# A minibinder against a DUF4259 domain-containing protein

The target, a DUF4259 domain-containing protein from Bacillales: MSQLAGVWASNHRLAVGRFVIRRGRVVIGAWGYGIFENDDALDIRDRFRRHSREGLPMEEVTKRCMEDFPDPMNDVSVVLALAALQMEQNKLQPEIKRRALVMIAERKEIGSWVNPDKRIRELEVFKQKLLRF

The starting design, a minibinder of 92 residues: SLQINLDVPVNESMPRKIIFIYIIQGLLKELERLEKIAKEKGDEELAEIIKEMHDEYLEKFKALEGAEEKAYQELFEEMAGFIFKVKRRLAQ

Folding the sequences together gives this model.
């Protein structure tokens, strides 16, 4: 292996996080263990920012962010992203907070994470932010 | 989208070690596909890097024969991280 290949591969390492199994297919859509280090969370953030610029109330912004997800309140990535974004706006809805805390406590979807301990550490940090809100 | 899609014969009832072995095989094929894409886009430096890393990962995978789940987990993490960086560069 050339030094260039080795240096390039090691530079700014990404911590790959999640795999989802669907009948003979695997989707790897997370490049880390943080709340926004995955495709779904980034999609939510883009929608959230767009609808917020439209001047909509927080409840309506949140509802519109979820419209294209088939079961958004059972999707950990979606709920945690919304909770984080609502906290950034200092307008965390009690329903979103409660649902996020339940999902964290249940370790919902944790088996889909390549390294569950790394995900759990991220979730515990986020949980403390939620509890202090 | 940076997501990696693999066509591998796995299901949720399999031991995680076996799932990771199949995923690593899928990631090796994905690296071959991405090398061709890099060449098609004229990024010969990236194509060369992908080939060298593919060969390195293949040798690491062979050396893991009989290893426990954690060793396969770590190789999986390393390979997928590299692929995300490749996909990020190809998207530019």

## The site

The target offers a largely nonpolar surface formed by a helix bearing A5, W8 and A9, a loop containing L14 and V16, and strands bearing F19, I21, V26 and I28. Its W31, D39 and V114 lie nearby. The binder pairs a short strand with target residues 24 to 28 and lays three helices against the surrounding surface.

Every structure and binding outcome described here is computed, not measured. Each step makes substitutions in the binder and is compared with the reference, the best design up to that point.

## Side chains around the interface

Step 1, F84Y, leaves predicted affinity about the same. In helix 3, the binder's F84 rests against target V16, I28, A30 and W31. Tyrosine keeps most of this packing and hydrogen-bonds to the backbone of target I28, G29 and A30. Those bonds may only repay the cost of taking a hydroxyl out of water. The starting design remains the reference.

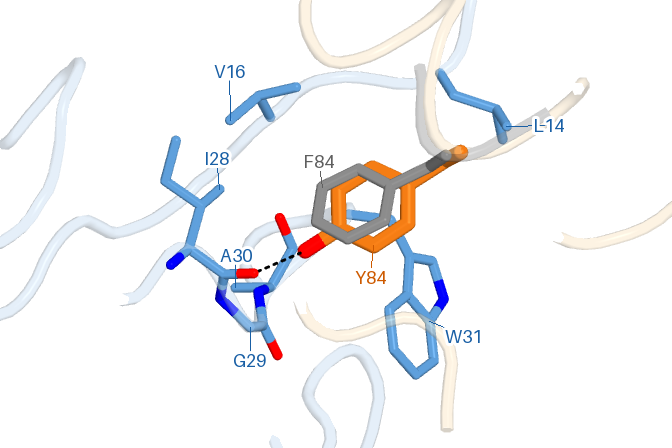
F84Y beside target V16, I28, G29, A30 and W31, with the old side chain gray, the new one orange and target residues blue. The close-ups each come from a single predicted structure, whose polar contacts are dashed; the discussion ignores those that don't recur across predictions.

In step 2, V10A is predicted to be harmless, though without benefit. The binder's loop valine leans on target I21, whereas alanine only grazes I21, G24 and V26. The valine contact seems to contribute little, but the substitution is not kept.

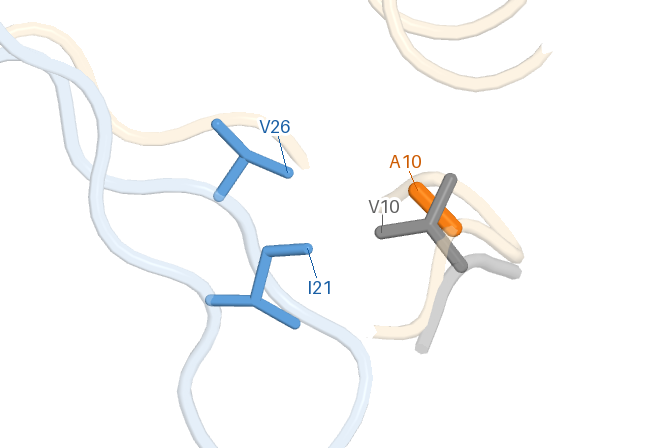
V10A with target I21 and V26.

Q73I, in step 3, is predicted to diminish binding and is rejected. From helix 3, the binder's glutamine lies against target V114, which isoleucine scarcely reaches. The shorter, branched side chain probably cannot follow the same path, so its greater hydrophobicity goes unused.

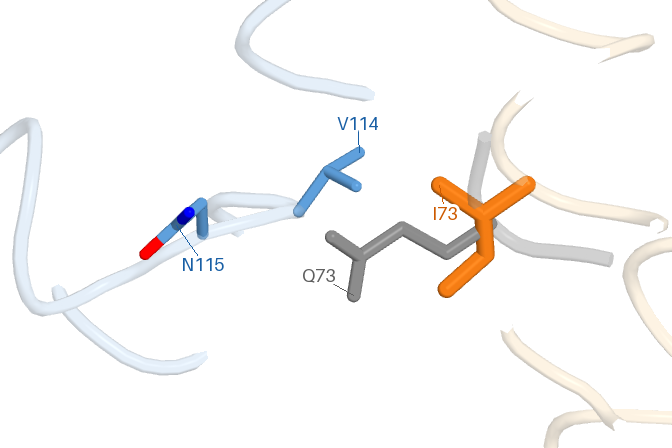
Q73I with target V114 and N115.

Step 4 tries E56R, with little change in predicted affinity. The helix 2 glutamate touches target M1, while arginine contacts target S2 and hydrogen-bonds to its backbone. Binder K85 gains contact with target R13 but loses its bond to W8, and binder E45 and M53 lose contact with target L4 and M1, respectively. Gains and losses appear to cancel, and the reference stands.

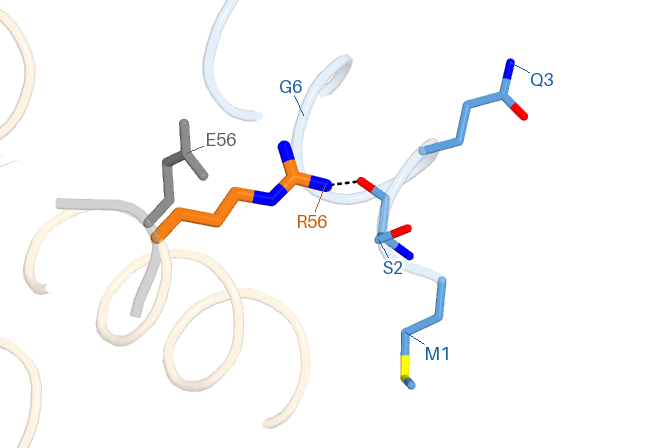
E56R near target M1, S2, Q3 and G6.

## The binder's N-terminus

In step 5, L2R is predicted to be neutral. The binder's loop leucine gives up its packing against target W31, and arginine forms salt bridges with target D39 and D43. The backbone of binder Q3 also loses its hydrogen bond to D39. The charge pairs seem only to replace what is lost, so L2 stays.

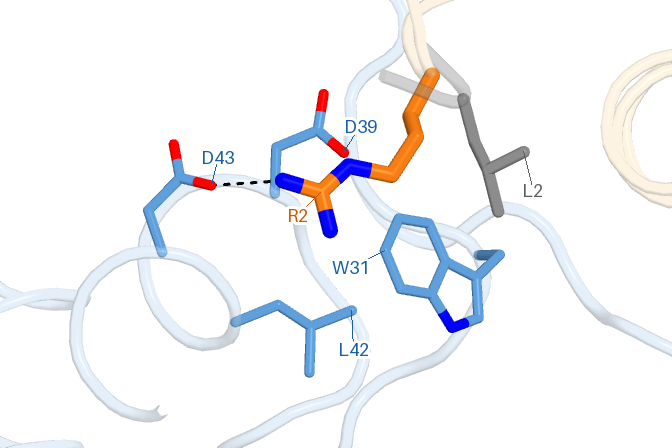
L2R with target W31, D39, L42 and D43.

Predicted affinity also holds steady with S1K in step 6. The binder's terminal serine hydrogen-bonds to target D39, while lysine lies along D39 and pairs with both it and target D43. Binder Q3 trades its backbone bond to D39 for side-chain contact. Salt bridges at a chain end compete with water, which may explain the lack of gain. The substitution is not retained.

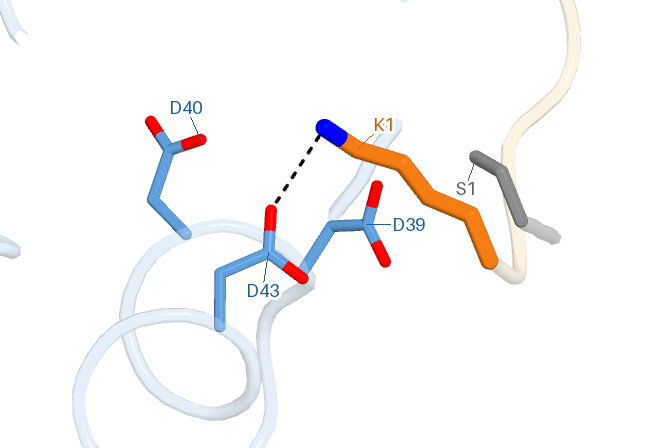
S1K near target D39, D40 and D43.

## The face of helix 3

Step 7, F76K, sharply decreases predicted affinity. The binder's phenylalanine sits among target F19, I28 and V114, and with lysine there is no reliable model of the complex. The likely cause is that a flexible, charged side chain replaces a ring in a nonpolar hollow. F76 stays.

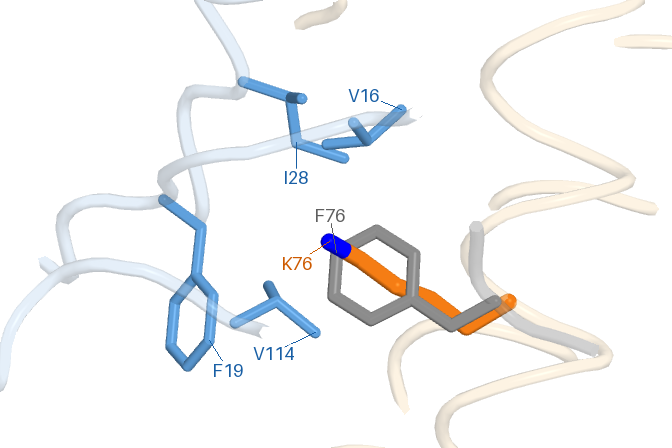
F76K among target V16, F19, I28 and V114.

In step 8, L2M+A80V+K85E is predicted to be harmful. Binder position 2 loses target W31, although its backbone now bonds to target D39 in place of binder Q3. In helix 3, V80 adds target I28 to the V16 contact that alanine makes. The binder's K85 hydrogen-bonds to the backbone of target W8 and A9 and touches W8 and L14, whereas glutamate only rests against W8 and H12. A carboxylate cannot donate such bonds, but the decline cannot be assigned to one substitution. All are discarded.

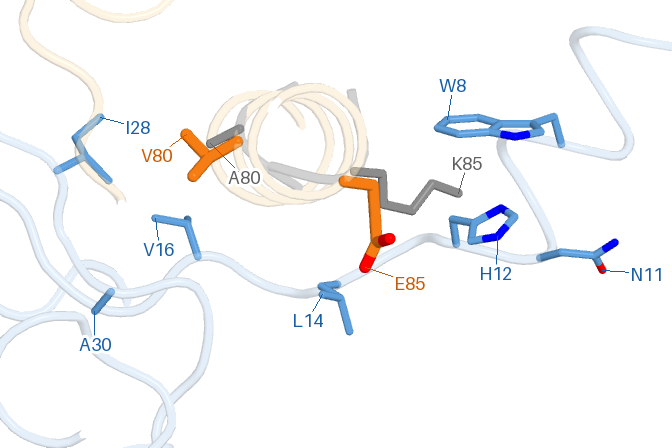
K85E and A80V with target W8, H12, L14, V16, I28 and A30.

L6W+E77A+F82Y, in step 9, is predicted to diminish binding greatly. In the reference, the backbone of binder L6 pairs with target V26. In helix 3, E77 hydrogen-bonds to target Y33 and touches V114, while F82 lies against target W8 and A9. The variant has no dependable bound arrangement, so the effects of a bulkier strand residue, a missing carboxylate and an added hydroxyl cannot be separated. None is kept.

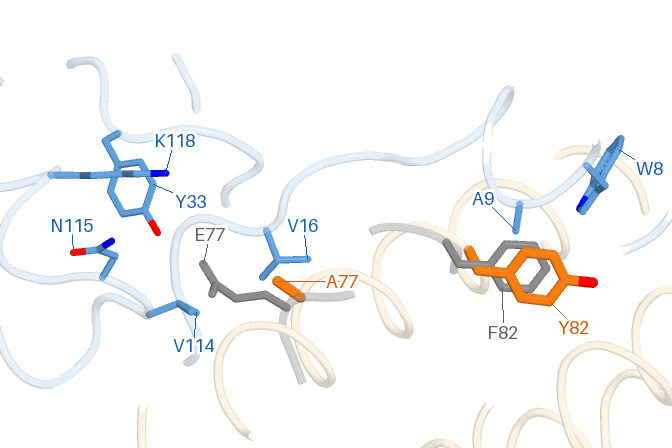
E77A and F82Y with target W8, A9, Y33 and V114.

## The paired strand and adjoining loop

With L6Y alone, in step 10, predicted affinity decreases. Binder position 6 loses its backbone pairing with target V26 and merely brushes G24, R25 and V26. Binder I4 loses its pairing with target I28, and binder Q3 lets go of target V27 and D39. Binder L2 and I19 gain contact with target I28 and F19, respectively, but this does not compensate. The ring probably displaces the strand, an explanation that would also fit the tryptophan in step 9. L6 stays.

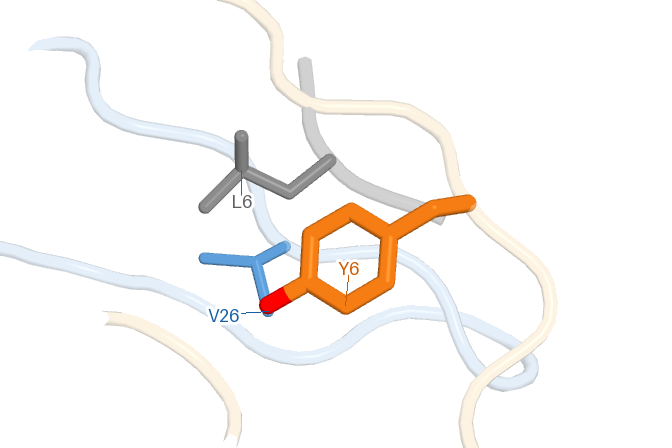
L6Y beside target V26, with the old binder superimposed on the new pose.

Step 11, I4V+N11F+Q73I, is predicted to weaken binding. In the binder's strand, valine preserves the backbone bond to target I28 but lacks isoleucine's side-chain contact. In the loop, F11 is as marginal to target I21 as asparagine is. Binder I73 again falls short of target V114, and E77 loses that contact too, while binder L6 and I19 gain target V26 and F19, respectively. Q73I is unfavorable by itself, so the other substitutions need not be at fault. The set is rejected.

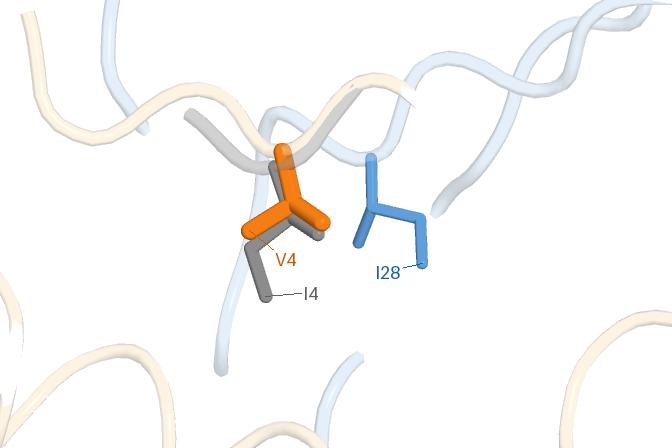
I4V beside target I28.

N11W, in step 12, makes no appreciable difference to predicted binding. Both residues only skim target I21, and binder Q3 loses its backbone bond to target D39. This loop position seems poorly placed to use a large ring. The starting design is still the reference.

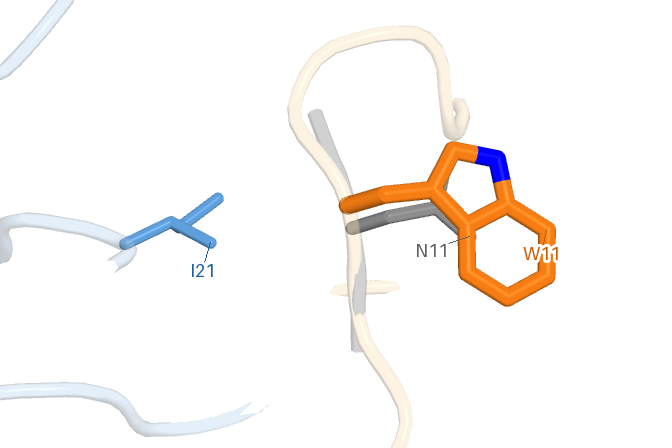
N11W near target I21.

## The helices and the N-terminal segment

In step 13, L2I+E56L+K85G is predicted to boost binding greatly. Binder I2 keeps leucine's contact with target W31. L56 has no consistent partner where glutamate touches target M1, and binder E45 loses target L4. G85 gives up lysine's hydrogen bonds and has only faint contact with target W8 and H12.

Helix 3 nevertheless engages target L14 in a new way: binder G81 forms a backbone-to-backbone hydrogen bond with it, and binder F84 and R88 close against it. Removing the lysine side chain plausibly lets the helix settle nearer the target loop, although no variant isolates K85G. The combination becomes the reference.

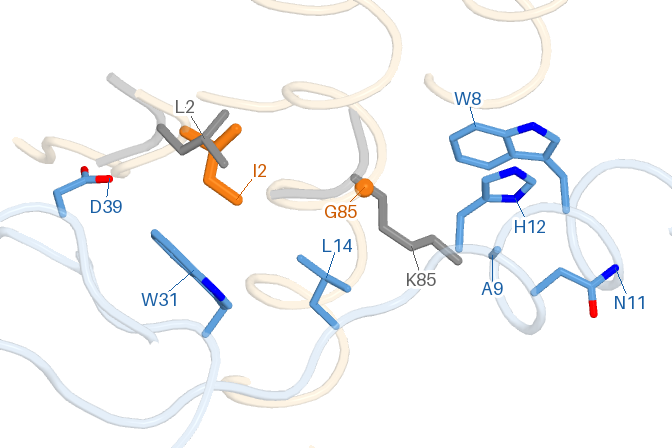
K85G and L2I with target W8, A9, H12, L14, W31 and D39.

Step 14 adds A80G, and predicted affinity increases. The helix 3 alanine presses against target V16, which glycine hardly touches, and binder Q3 gains contact with target G29. These contacts do not clearly explain the gain. Glycine usually destabilizes a helix, but losing the methyl group may ease a tight fit here. This design becomes the reference.

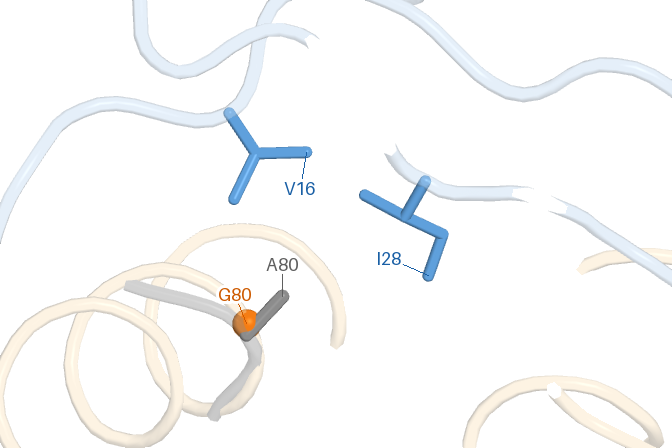
A80G with target V16 and I28.

Q3K+R16K+M53Q, in step 15, is predicted to be very harmful. Binder K3 keeps target V27, touches D39 and forms a salt bridge with D40, but loses glutamine's G29 contact and backbone bond to D39. In helix 1, K16 lacks arginine's bond to the backbone of target V114 and only grazes G111. In helix 2, the polar Q53 loses methionine's close fit against target A5 and A9.

Binder I49 gains target L4, but binder E78, G81 and F82 lose their links to target R13, L14 and A9, respectively. The loosening is widespread and cannot be traced to one substitution. The reference is unchanged.

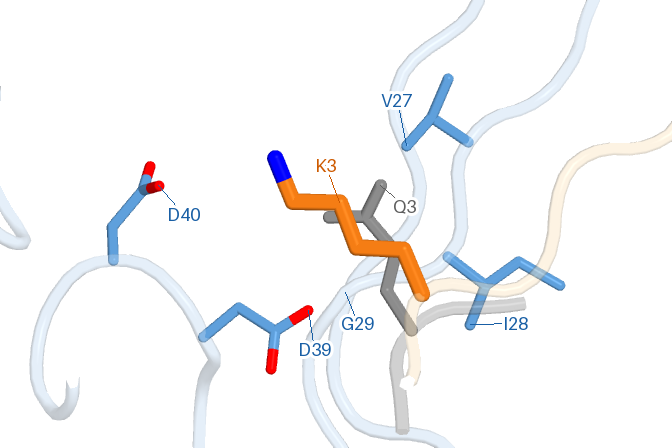
Q3K with target V27, G29, D39 and D40.

In step 16, Q3H+D7K+L27I lowers predicted affinity steeply. Binder H3 retains target V27 but loses G29 and D39. In the binder's strand, position 7 remains marginal to target G24 and R25, while in helix 1, position 27 loses its faint contact with target I28. Binder S1, I2 and E78 disengage from target D39, W31 and R13, respectively, despite new bonds from binder R16 to the backbone of target G111 and W113 and contact between binder I49 and target L4. A dislodged N-terminus may contribute, though no substitution is isolated. None is carried forward.

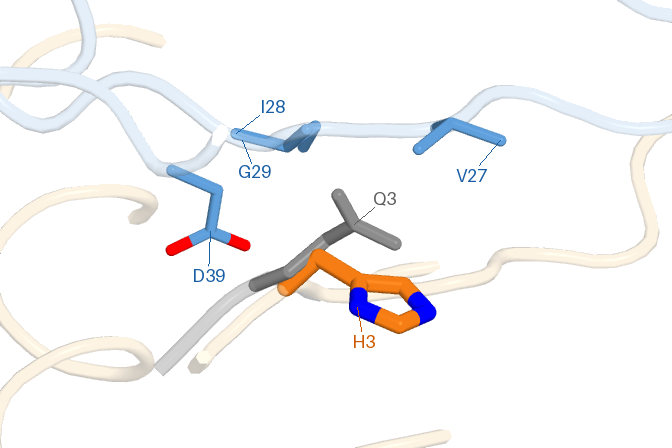
Q3H with target V27, I28, G29 and D39.

## The interface as a whole

The best design is that of step 14, carrying L2I+E56L+A80G+K85G. Its interface is modelled with confidence, and it is predicted to bind far better than the starting design.

Its sequence: SIQINLDVPVNESMPRKIIFIYIIQGLLKELERLEKIAKEKGDEELAEIIKEMHDLYLEKFKALEGAEEKAYQELFEEMGGFIFGVKRRLAQ

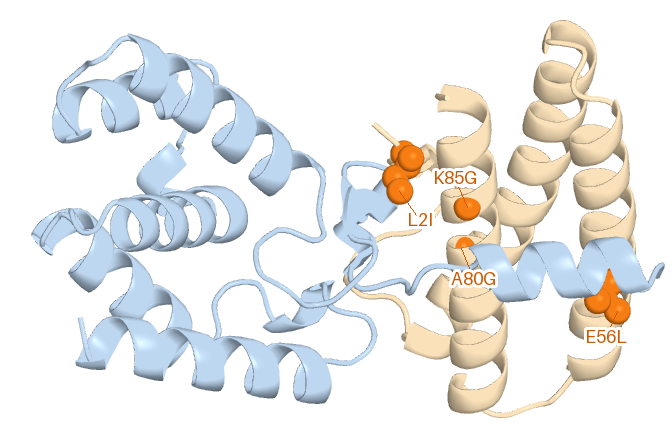
The final complex, with the target pale blue, the binder pale orange and side chains that differ from the start as orange spheres.

The predictions favor a binder that covers the target's nonpolar surface and approaches its backbone closely. The binder's I4, L6 and V8 pair with target I28, V26 and G24, with leucine preferred to tyrosine at position 6. Binder F76 supplies a nonpolar ring among target V16, F19, I28 and V114, and position 84 accepts phenylalanine or tyrosine. The best model also covers target W8 with binder L46, I49, F82 and V86, and target F19 with binder I19, F20 and I23.

Along helix 3, the predictions favor glycine at position 80 and, as part of a combination, at 85, with G81 bonding to target L14. Binder Q73 is preferred to isoleucine beside target V114. Q3, R16 and M53 are prudent to keep, although they are changed only in combinations.

Extra positive charge at the binder's N-terminus and a larger side chain at position 11 bring no predicted gain. The clearest things to avoid are a charge at position 76 and bulk that disrupts the paired strand.